# Side-chain swaps in a nanobody against a Nif11 domain-containing protein

The target is a Nif11 domain-containing protein from Cyanobacteriota.

Target sequence: MSQSTLTISGLEDFMQLVLEDQVLQDKLQACPDEESLVSCVVQLGQEKGYRFTDEEVREKLAQIREEHEFTYPLSDVPPQILYFY

Starting nanobody, numbered sequentially along the chain: QVQLVESGGGLVQAGGSLRLSCAASGSTFIILGMGWYRQAPGKERELVAAIDENTGSTYYADSVKGRFTISRDNAKNTVYLQMNSLKPEDTAVYYCAAKLLFRIENYWGQGTQVTVSS

Structure prediction before any mutation:
Amino acid sequence: MSQSTLTISGLEDFMQLVLEDQVLQDKLQACPDEESLVSCVVQLGQEKGYRFTDEEVREKLAQIREEHEFTYPLSDVPPQILYFY
Amino acid sequence: QVQLVESGGGLVQAGGSLRLSCAASGSTFIILGMGWYRQAPGKERELVAAIDENTGSTYYADSVKGRFTISRDNAKNTVYLQMNSLKPEDTAVYYCAAKLLFRIENYWGQGTQVTVSS
């Protein structure tokens, strides 16, 4: 595959934006279930100019749930305790 | 939106036991992990025990290992802290906390008082 086929999903960039934006956080946390959350992420991403699919969001959420200790923006990689700090 | 409500605190004599409960409601599917902190008067809030929602892995502060046990029910919306062999130094307000998807900071309950008399 040529480098011109790289997927620039924007999902990673959008997730970073969410961590910095309380309004987006509140909207996403108001979703009643994970299926609705996936749709909300896609819709809010589109409103902010990002392009990614439902499948990309589902895969990212599963990754976060298994590796949530690595989603912090800080330079130190925290042990499980630091997630609650 | 997530709400956390603690219960089960009270007055108990040293050597006794208490069981704290923390019921989560609202969009609980976004909870990554839950835990218990405590704060004694004039002291900083400290992490006591935690449980990862996905893996079920647990953590305990050294001061409570072997005496306290954190667990969750099968519905995954309530966690418990079983506190055995209580000591006066365990006296504190105990706070339930949850780590949520899309947020850096914990969500906190209102706290429940635990008082251990000698």
């Amino acid at each position: 595959m040529s480098q011109s086929t790289l997927t620039i999903s924007g999902l990673e960039d959008f997730m970073q934006l969410v961590l910095e934006d309380q309004v987006l956080q509140d909207k996403l946390q108001a979703c009643p279930d994970e299926e609705s959350l996936v749709s909300c992420v896609v819709q809010l991403g589109q409103e902010k100019g990002y392009r990614f699919t439902d499948e990309e969001v589902r895969e990212k959420l599963a990754q976060i749930r298994e590796e949530h200790e690595f989603t912090y923006p800080l330079s130190d990689v925290p042990p499980q305790i630091l997630y609650f700090y | 939106q997530v709400q956390l409500v603690e219960s089960g605190g009270g007055l108990v004599q040293a050597g006794g036991s208490l069981r704290l409960s923390c019921a989560a409601s609202g969009s609980t599917f976004i909870i990554l992990g839950m835990g218990w902190y405590r704060q004694a008067p004039g002291k900083e809030r400290e992490l006591v025990a935690a449980i990862d929602e996905n893996t079920g892995s647990t953590y305990y502060a050294d001061s409570v290992k072997g005496r306290f046990t954190i667990s969750r029910d099968n519905a995954k919306n309530t966690v418990y802290l079983q506190m055995n062999s209580l000591k006066p130094e365990d006296t504190a307000v105990y706070y339930c906390a949850a780590k949520l998807l899309f947020r850096i900071e914990n969500y906190w309950g209102q706290g429940t008082q635990v008082t251990v008399s000698s």

Every structure and binding effect described here is a computational prediction, not a measurement.

## Arginine 103 to histidine

The starting nanobody is the initial reference. Its CDR3 Arg103 packs against and hydrogen-bonds to target Gln25 and Gln29, and forms a salt bridge with Asp26. With histidine, computed binding goes down, and the complex cannot be modelled reliably. Shorter and mostly uncharged, histidine probably cannot replace those polar links.

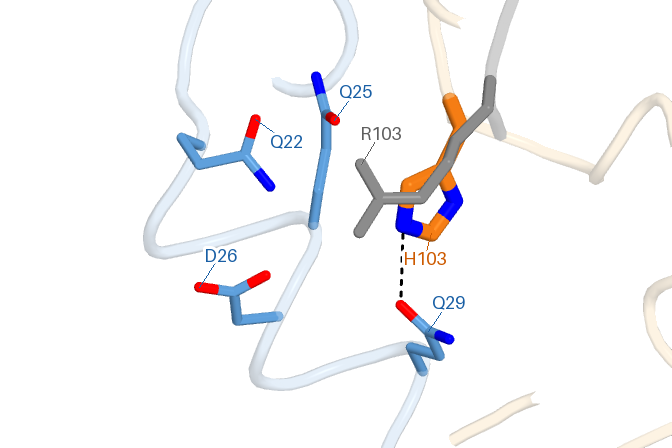
Arginine 103 to histidine near target Gln25, Asp26 and Gln29, with the old side chain gray, the new one orange and target residues blue. Each close-up shows one of several predicted models, with close polar atoms joined by dashes; the text counts only contacts that most of the models share.

## Asparagine 54 to aspartate, threonine 58 to histidine, tyrosine 107 to threonine

Binder Asn54 in CDR2 rests on target Arg65 and hydrogen-bonds to its backbone, while binder Thr58 and Tyr107 have no stable partners. Together the swaps are predicted to be harmless. The pose shifts, and Asp54, which has no side-chain donor, keeps the packing but loses the bond. The other two positions stay unengaged, and the reference is kept.

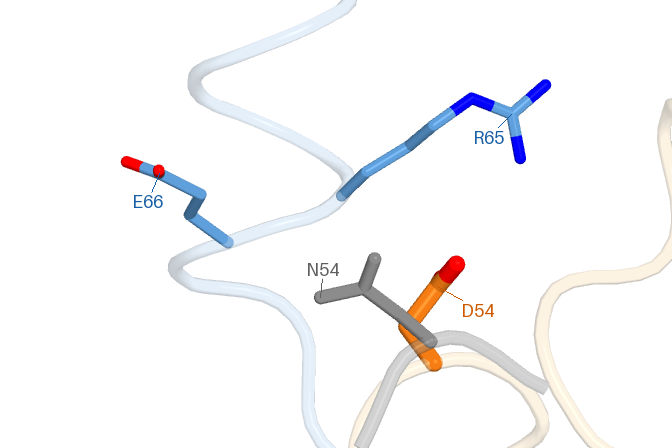
Asparagine 54 to aspartate beside target Arg65 and Glu66.

## Phenylalanine 29 to tyrosine

In CDR1, Phe29 lies against target Cys31 through Glu34 and Leu37, and its backbone bonds to Arg65. Adding a hydroxyl leaves computed binding about level. In a shifted pose, tyrosine bonds to the target's Cys31 backbone and retains Asp33, Glu34 and Arg65. The new bond may offset the lost packing, and phenylalanine stays.

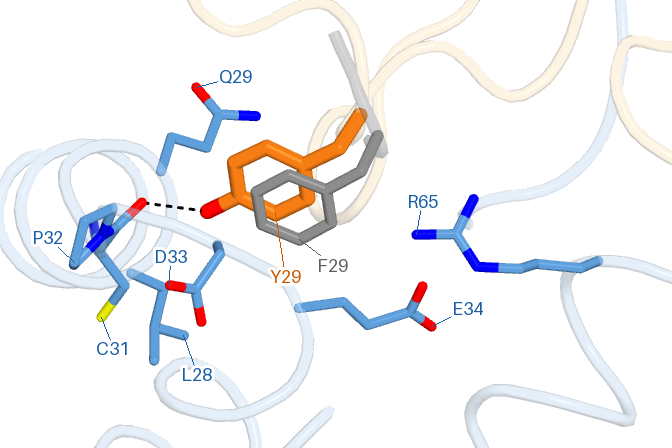
Phenylalanine 29 to tyrosine near target Cys31, Asp33, Glu34 and Arg65.

## Leucine 32 to phenylalanine, arginine 103 to isoleucine

CDR1 Leu32 sits against target Ile64, Arg65 and His68, while binder Arg103 engages target Gln25, Asp26 and Gln29. The pair is computed to be strongly unfavorable, and no dependable pose emerges. Isoleucine cannot make arginine's polar bonds, and phenylalanine may crowd the helix, but the effects cannot be separated.

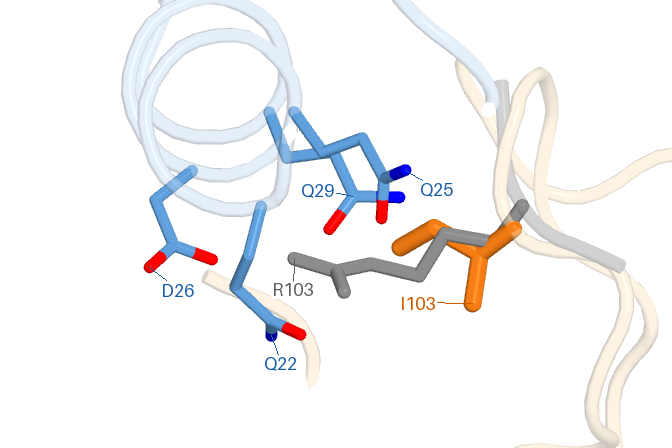
Arginine 103 to isoleucine, laid onto the earlier pose near target Gln25, Asp26 and Gln29.

## Isoleucine 51 to valine

Ile51 in CDR2 makes no lasting contact with the target. Shortening it has no clear effect on computed binding. Valine is equally uninvolved, which probably explains the tolerance, and the swap is not kept.

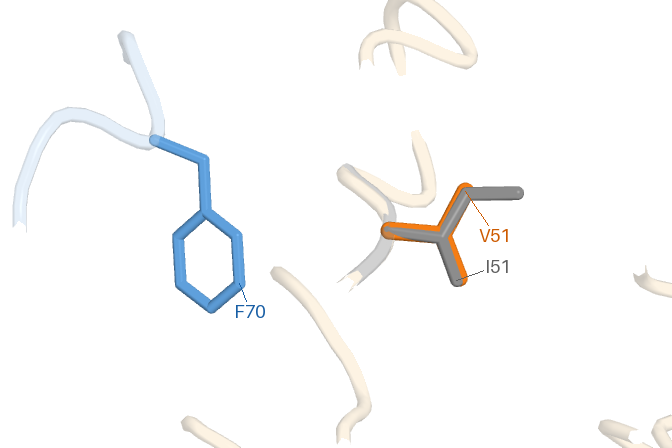
Isoleucine 51 to valine near target Phe70, with the old binder laid onto the new pose.

## Tyrosine 59 to leucine

CDR2 Tyr59 also lacks a steady partner in the reference. Leucine is predicted to be harmless. It finds no partner either, so the ring appears dispensable in this pose, though the reference retains it.

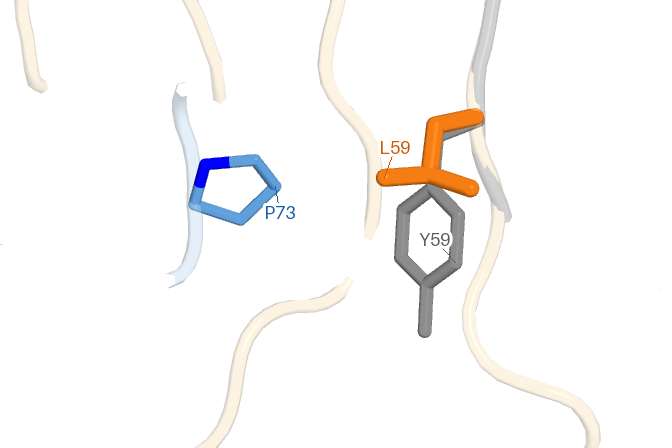
Tyrosine 59 to leucine near target Pro73, with the old binder laid onto the new pose.

## Serine 27 to asparagine, phenylalanine 29 to lysine, leucine 32 to isoleucine

All three swaps fall in CDR1. Ser27 bonds to the target's Gln29 backbone, Phe29 covers target Cys31 through Glu34 and Leu37, and Leu32 meets target Ile64, Arg65 and His68. Computed binding goes down sharply, and the binder's placement becomes uncertain. Losing the aromatic ring is a plausible cause, although either other swap could contribute.

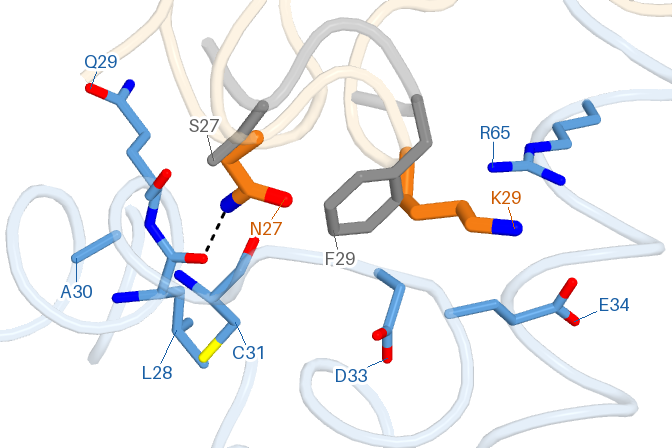
Phenylalanine 29 to lysine and serine 27 to asparagine near target Gln29, Cys31, Glu34 and Arg65.

## Glycine 33 to alanine, asparagine 54 to serine, isoleucine 104 to arginine

CDR1 Gly33 and CDR3 Ile104 have no consistent contacts, whereas binder Asn54 bonds to and rests on target Arg65. The design is computed to be neutral and is not adopted. As the pose moves, Ala33 grazes target His68, Ser54 only brushes target Arg65, and Arg104 reaches target Leu19. Small gains and losses may cancel.

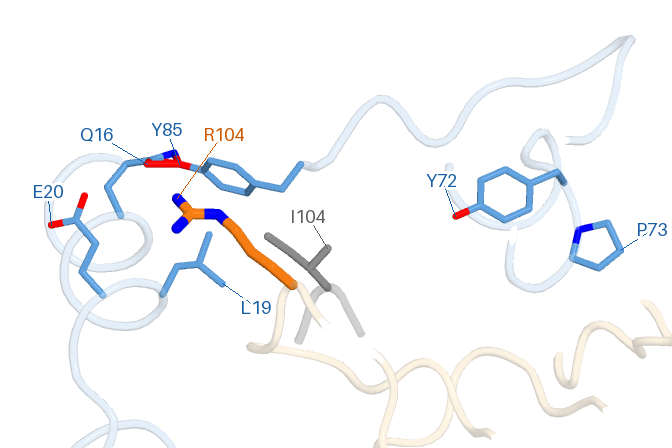
Isoleucine 104 to arginine near target Gln16, Leu19 and Glu20.

## Isoleucine 30 to methionine, isoleucine 104 to arginine

CDR1 Ile30 touches target Gln29, and binder Ile104 has no regular partner. These swaps are predicted to strengthen binding, and the design becomes the reference. Met30 extends to target Leu37 as well as Gln29, Arg104 lies against target Leu19, and binder Phe102 adds target Val41 and Leu61. Flexible methionine may fit the hydrophobic surface better, but neither swap is tested alone.

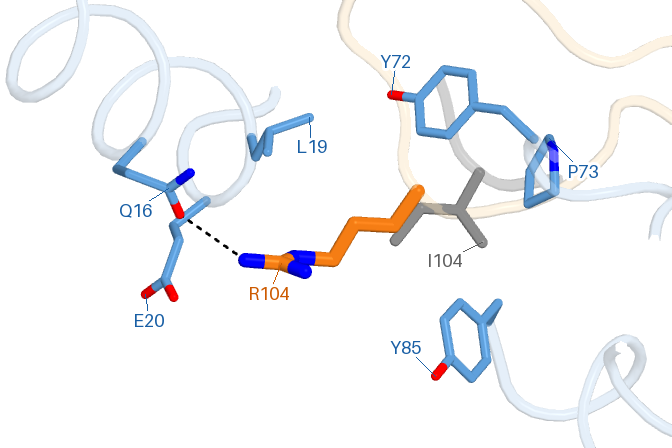
Isoleucine 104 to arginine beside target Leu19, with Tyr72 and Pro73 also drawn.

## Glycine 33 to serine, aspartate 52 to arginine, asparagine 54 to serine

In the reference, CDR2 Asp52 packs against and bonds to target His68, binder Asn54 rests on target Arg65, and binder Gly33 is unengaged. Computed binding goes up, so all three swaps are carried forward.

In a shifted pose, Ser33 hydrogen-bonds to target His68. Arg52 bonds to that residue's backbone and lies along it and Glu69, while Ser54 makes only glancing contact. Binder Thr55 gains a bond to target Glu69, and framework Leu47 reaches target Tyr72. A positive charge plausibly suits this glutamate-rich helix end.

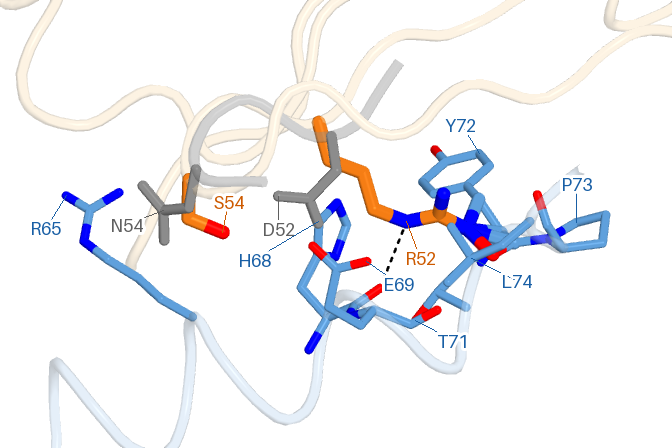
Aspartate 52 to arginine and asparagine 54 to serine near target Arg65, His68 and Glu69.

## Phenylalanine 102 to valine

CDR3 Phe102 occupies a hydrophobic patch formed by target Met15, Val18, Leu28 and Leu37. The smaller residue is computed to be favorable and enters the reference. Valine touches only Leu28, so its own contacts do not explain the gain. It may let neighbors settle: binder Met30, Arg103 and Tyr107 pick up target Leu37, Asp26 and Gln29, respectively, although Arg104 leaves target Leu19.

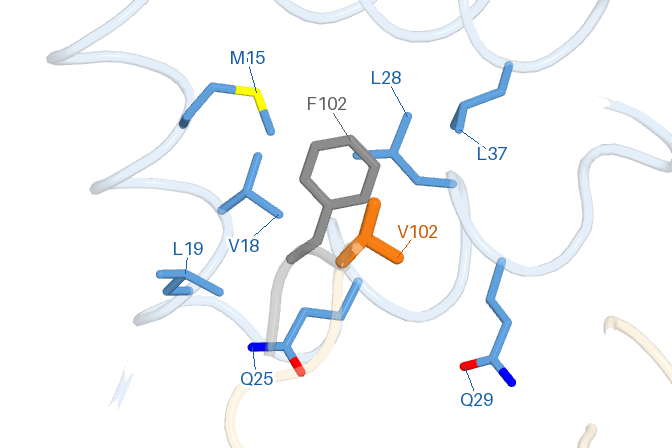
Phenylalanine 102 to valine near target Met15, Val18, Leu28 and Leu37.

## Lysine 99 to arginine, valine 102 to phenylalanine

CDR3 Lys99 rests on target Leu74 and bonds to the Ser75 backbone, and binder Val102 touches target Leu28. This design is predicted to weaken binding. Phe102 refills the hydrophobic patch, but Arg99 merely skims the target, and binder Ser54 and Ala97 lose their links to target Glu69 and Leu74. The result agrees with the preference for valine, though Arg99 may share the cost.

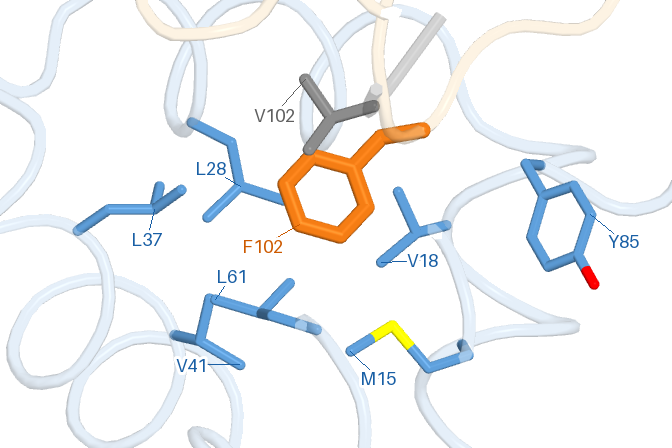
Valine 102 to phenylalanine near target Met15, Val18, Leu28, Leu37 and Leu61.

## Arginine 52 to aspartate

Binder Arg52 now bonds to the backbone of target His68 and Thr71 and packs along His68, Glu69 and Pro73. Restoring aspartate is predicted to be harmful. Asp52 touches only target Phe70, and binder Ser33 and Ala50 lose their links to target His68 and Leu74. This isolated swap supports keeping arginine, probably for its reach, hydrogen-bond donors and charge.

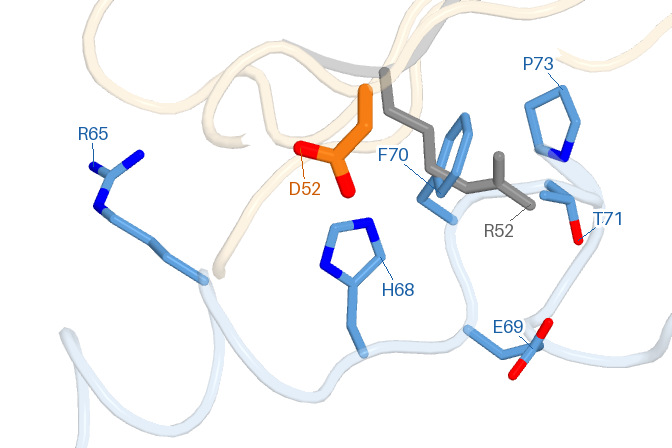
Arginine 52 to aspartate near target His68, Glu69, Phe70 and Thr71.

## Leucine 100 to valine

CDR3 Leu100 has only a marginal contact with target Gln29. With valine, computed binding goes up, giving a new reference. Val100 is just as peripheral, but the backbones of binder Gln1 and Leu101 now bond to target Gln29. Binder Ser27 switches from the target's Gln29 backbone to that of Cys31, while Arg103 loses packing on target Gln25 and Asp26. The benefit is probably indirect, through the shape of the loop.

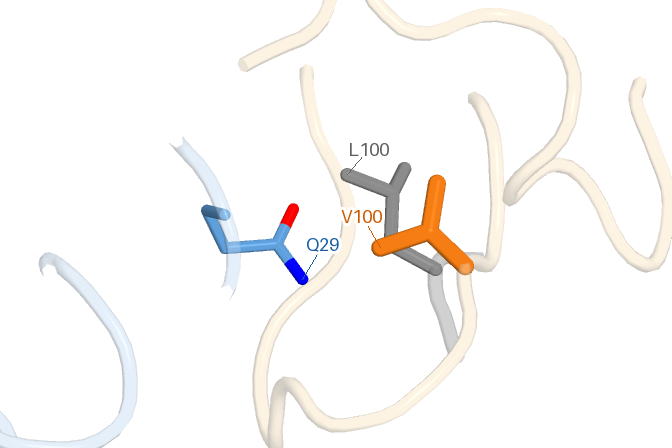
Leucine 100 to valine beside target Gln29.

## Leucine 32 to asparagine

CDR1 Leu32 lies against target Arg65 and His68. Asparagine is predicted to weaken binding greatly. The pose moves, Asn32 retains only Arg65, and binder Ser27 and Ser33 lose their bonds to target Cys31 and His68. Leucine's nonpolar surface appears to brace CDR1 against the helix. Its shape may matter too, since the designs containing phenylalanine or isoleucine here also fare badly, albeit alongside other swaps.

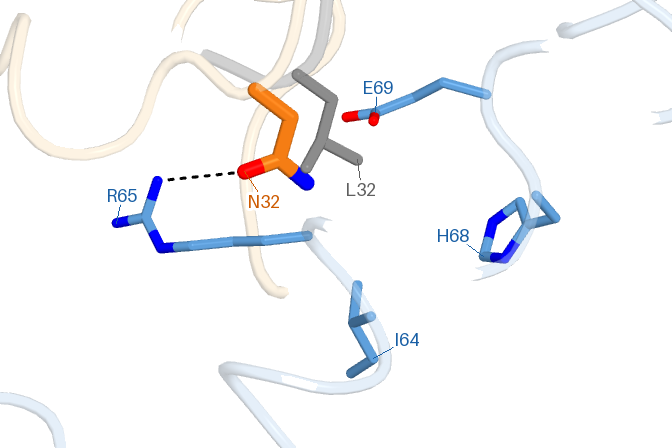
Leucine 32 to asparagine near target Ile64, Arg65 and His68.

## Arginine 52 to tyrosine, threonine 55 to tyrosine, valine 102 to arginine

Binder Arg52 spans target His68, Glu69, Thr71 and Pro73, binder Thr55 bonds to target Glu69, and binder Val102 touches target Leu28. The combination is computed to be highly unfavorable and yields no trustworthy complex. Two bulky rings may disrupt the CDR2 hydrogen bonds, and Arg102 would bring charge to a hydrophobic patch, but no single swap can be blamed.

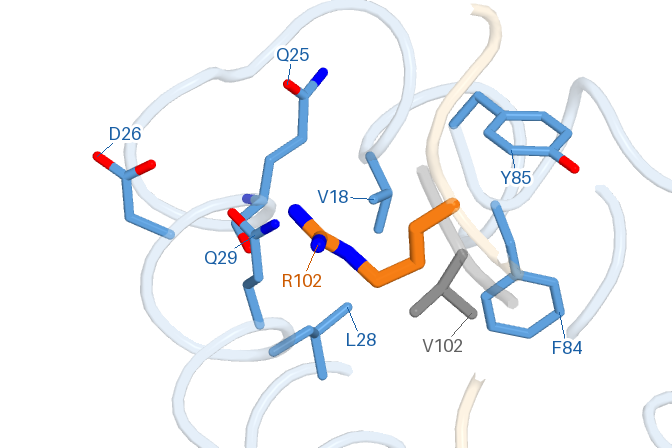
Valine 102 to arginine near target Val18, Gln25, Leu28 and Gln29.

## Isoleucine 31 to arginine, tyrosine 59 to tryptophan, asparagine 106 to valine

CDR1 Ile31 brushes target Arg65, and binder Tyr59 now packs on target Tyr72 and Pro73. CDR3 Asn106 rests on target Leu74 and bonds to its backbone and to Asp76. Computed binding goes down steeply.

Arg31 stays marginal, Trp59 meets target Phe70 and Tyr72, and Val106 keeps the packing without the bonds. Binder Gln1, Ser27 and Lys99 also lose hydrogen bonds. Removing the amide at 106 is a plausible cause, though it is not isolated.

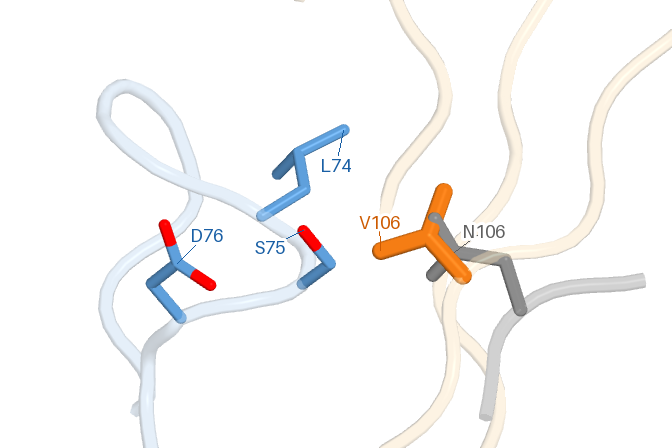
Asparagine 106 to valine near target Leu74, Ser75 and Asp76.

## The resulting nanobody and what the predictions favor

The best design is the reference produced by leucine 100 to valine, which also carries Met30, Ser33, Arg52, Ser54, Val102 and Arg104. It is predicted to bind far more strongly than the starting nanobody, and its interface is modelled with confidence.

Best design: QVQLVESGGGLVQAGGSLRLSCAASGSTFMILSMGWYRQAPGKERELVAAIRESTGSTYYADSVKGRFTISRDNAKNTVYLQMNSLKPEDTAVYYCAAKVLVRRENYWGQGTQVTVSS

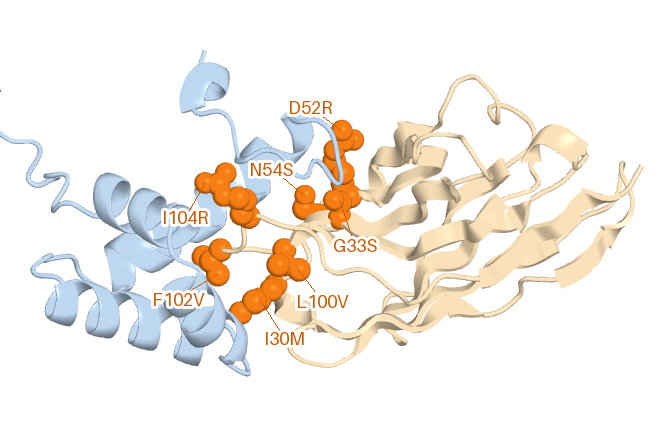
The whole complex, with the target pale blue, the binder pale orange and side chains that differ from the start as orange spheres.

Around target Leu28 through Leu37, the predictions favor an aromatic ring at binder position 29, methionine at 30 as tested with Arg104, and compact valines at 100 and 102. Binder Leu101 bridges target Gln29 and the helix bearing Leu61, Ile64 and Arg65. Arginine is preferred to histidine at 103, beside target Gln29.

From target Arg65 through Asp76, they favor leucine at binder position 32 and arginine at 52, the best-supported choices in this region. Small hydroxyl side chains at binder positions 33, 54, 55 and 57 bond to target His68 or Glu69. Framework Tyr37 and Leu47, together with binder Ala50, Tyr59, Lys99 and Asn106, hold the target's Tyr72 to Asp76 loop through packing and hydrogen bonds.

The predictions disfavor polar asparagine at binder position 32, acidic aspartate at 52 and a bulky ring at 102, even though that ring touches more of the target. Less certainly, because the swaps come in groups, they argue against charge at 29 or 102 and against removing the hydrogen-bonding side chains at 103 and 106.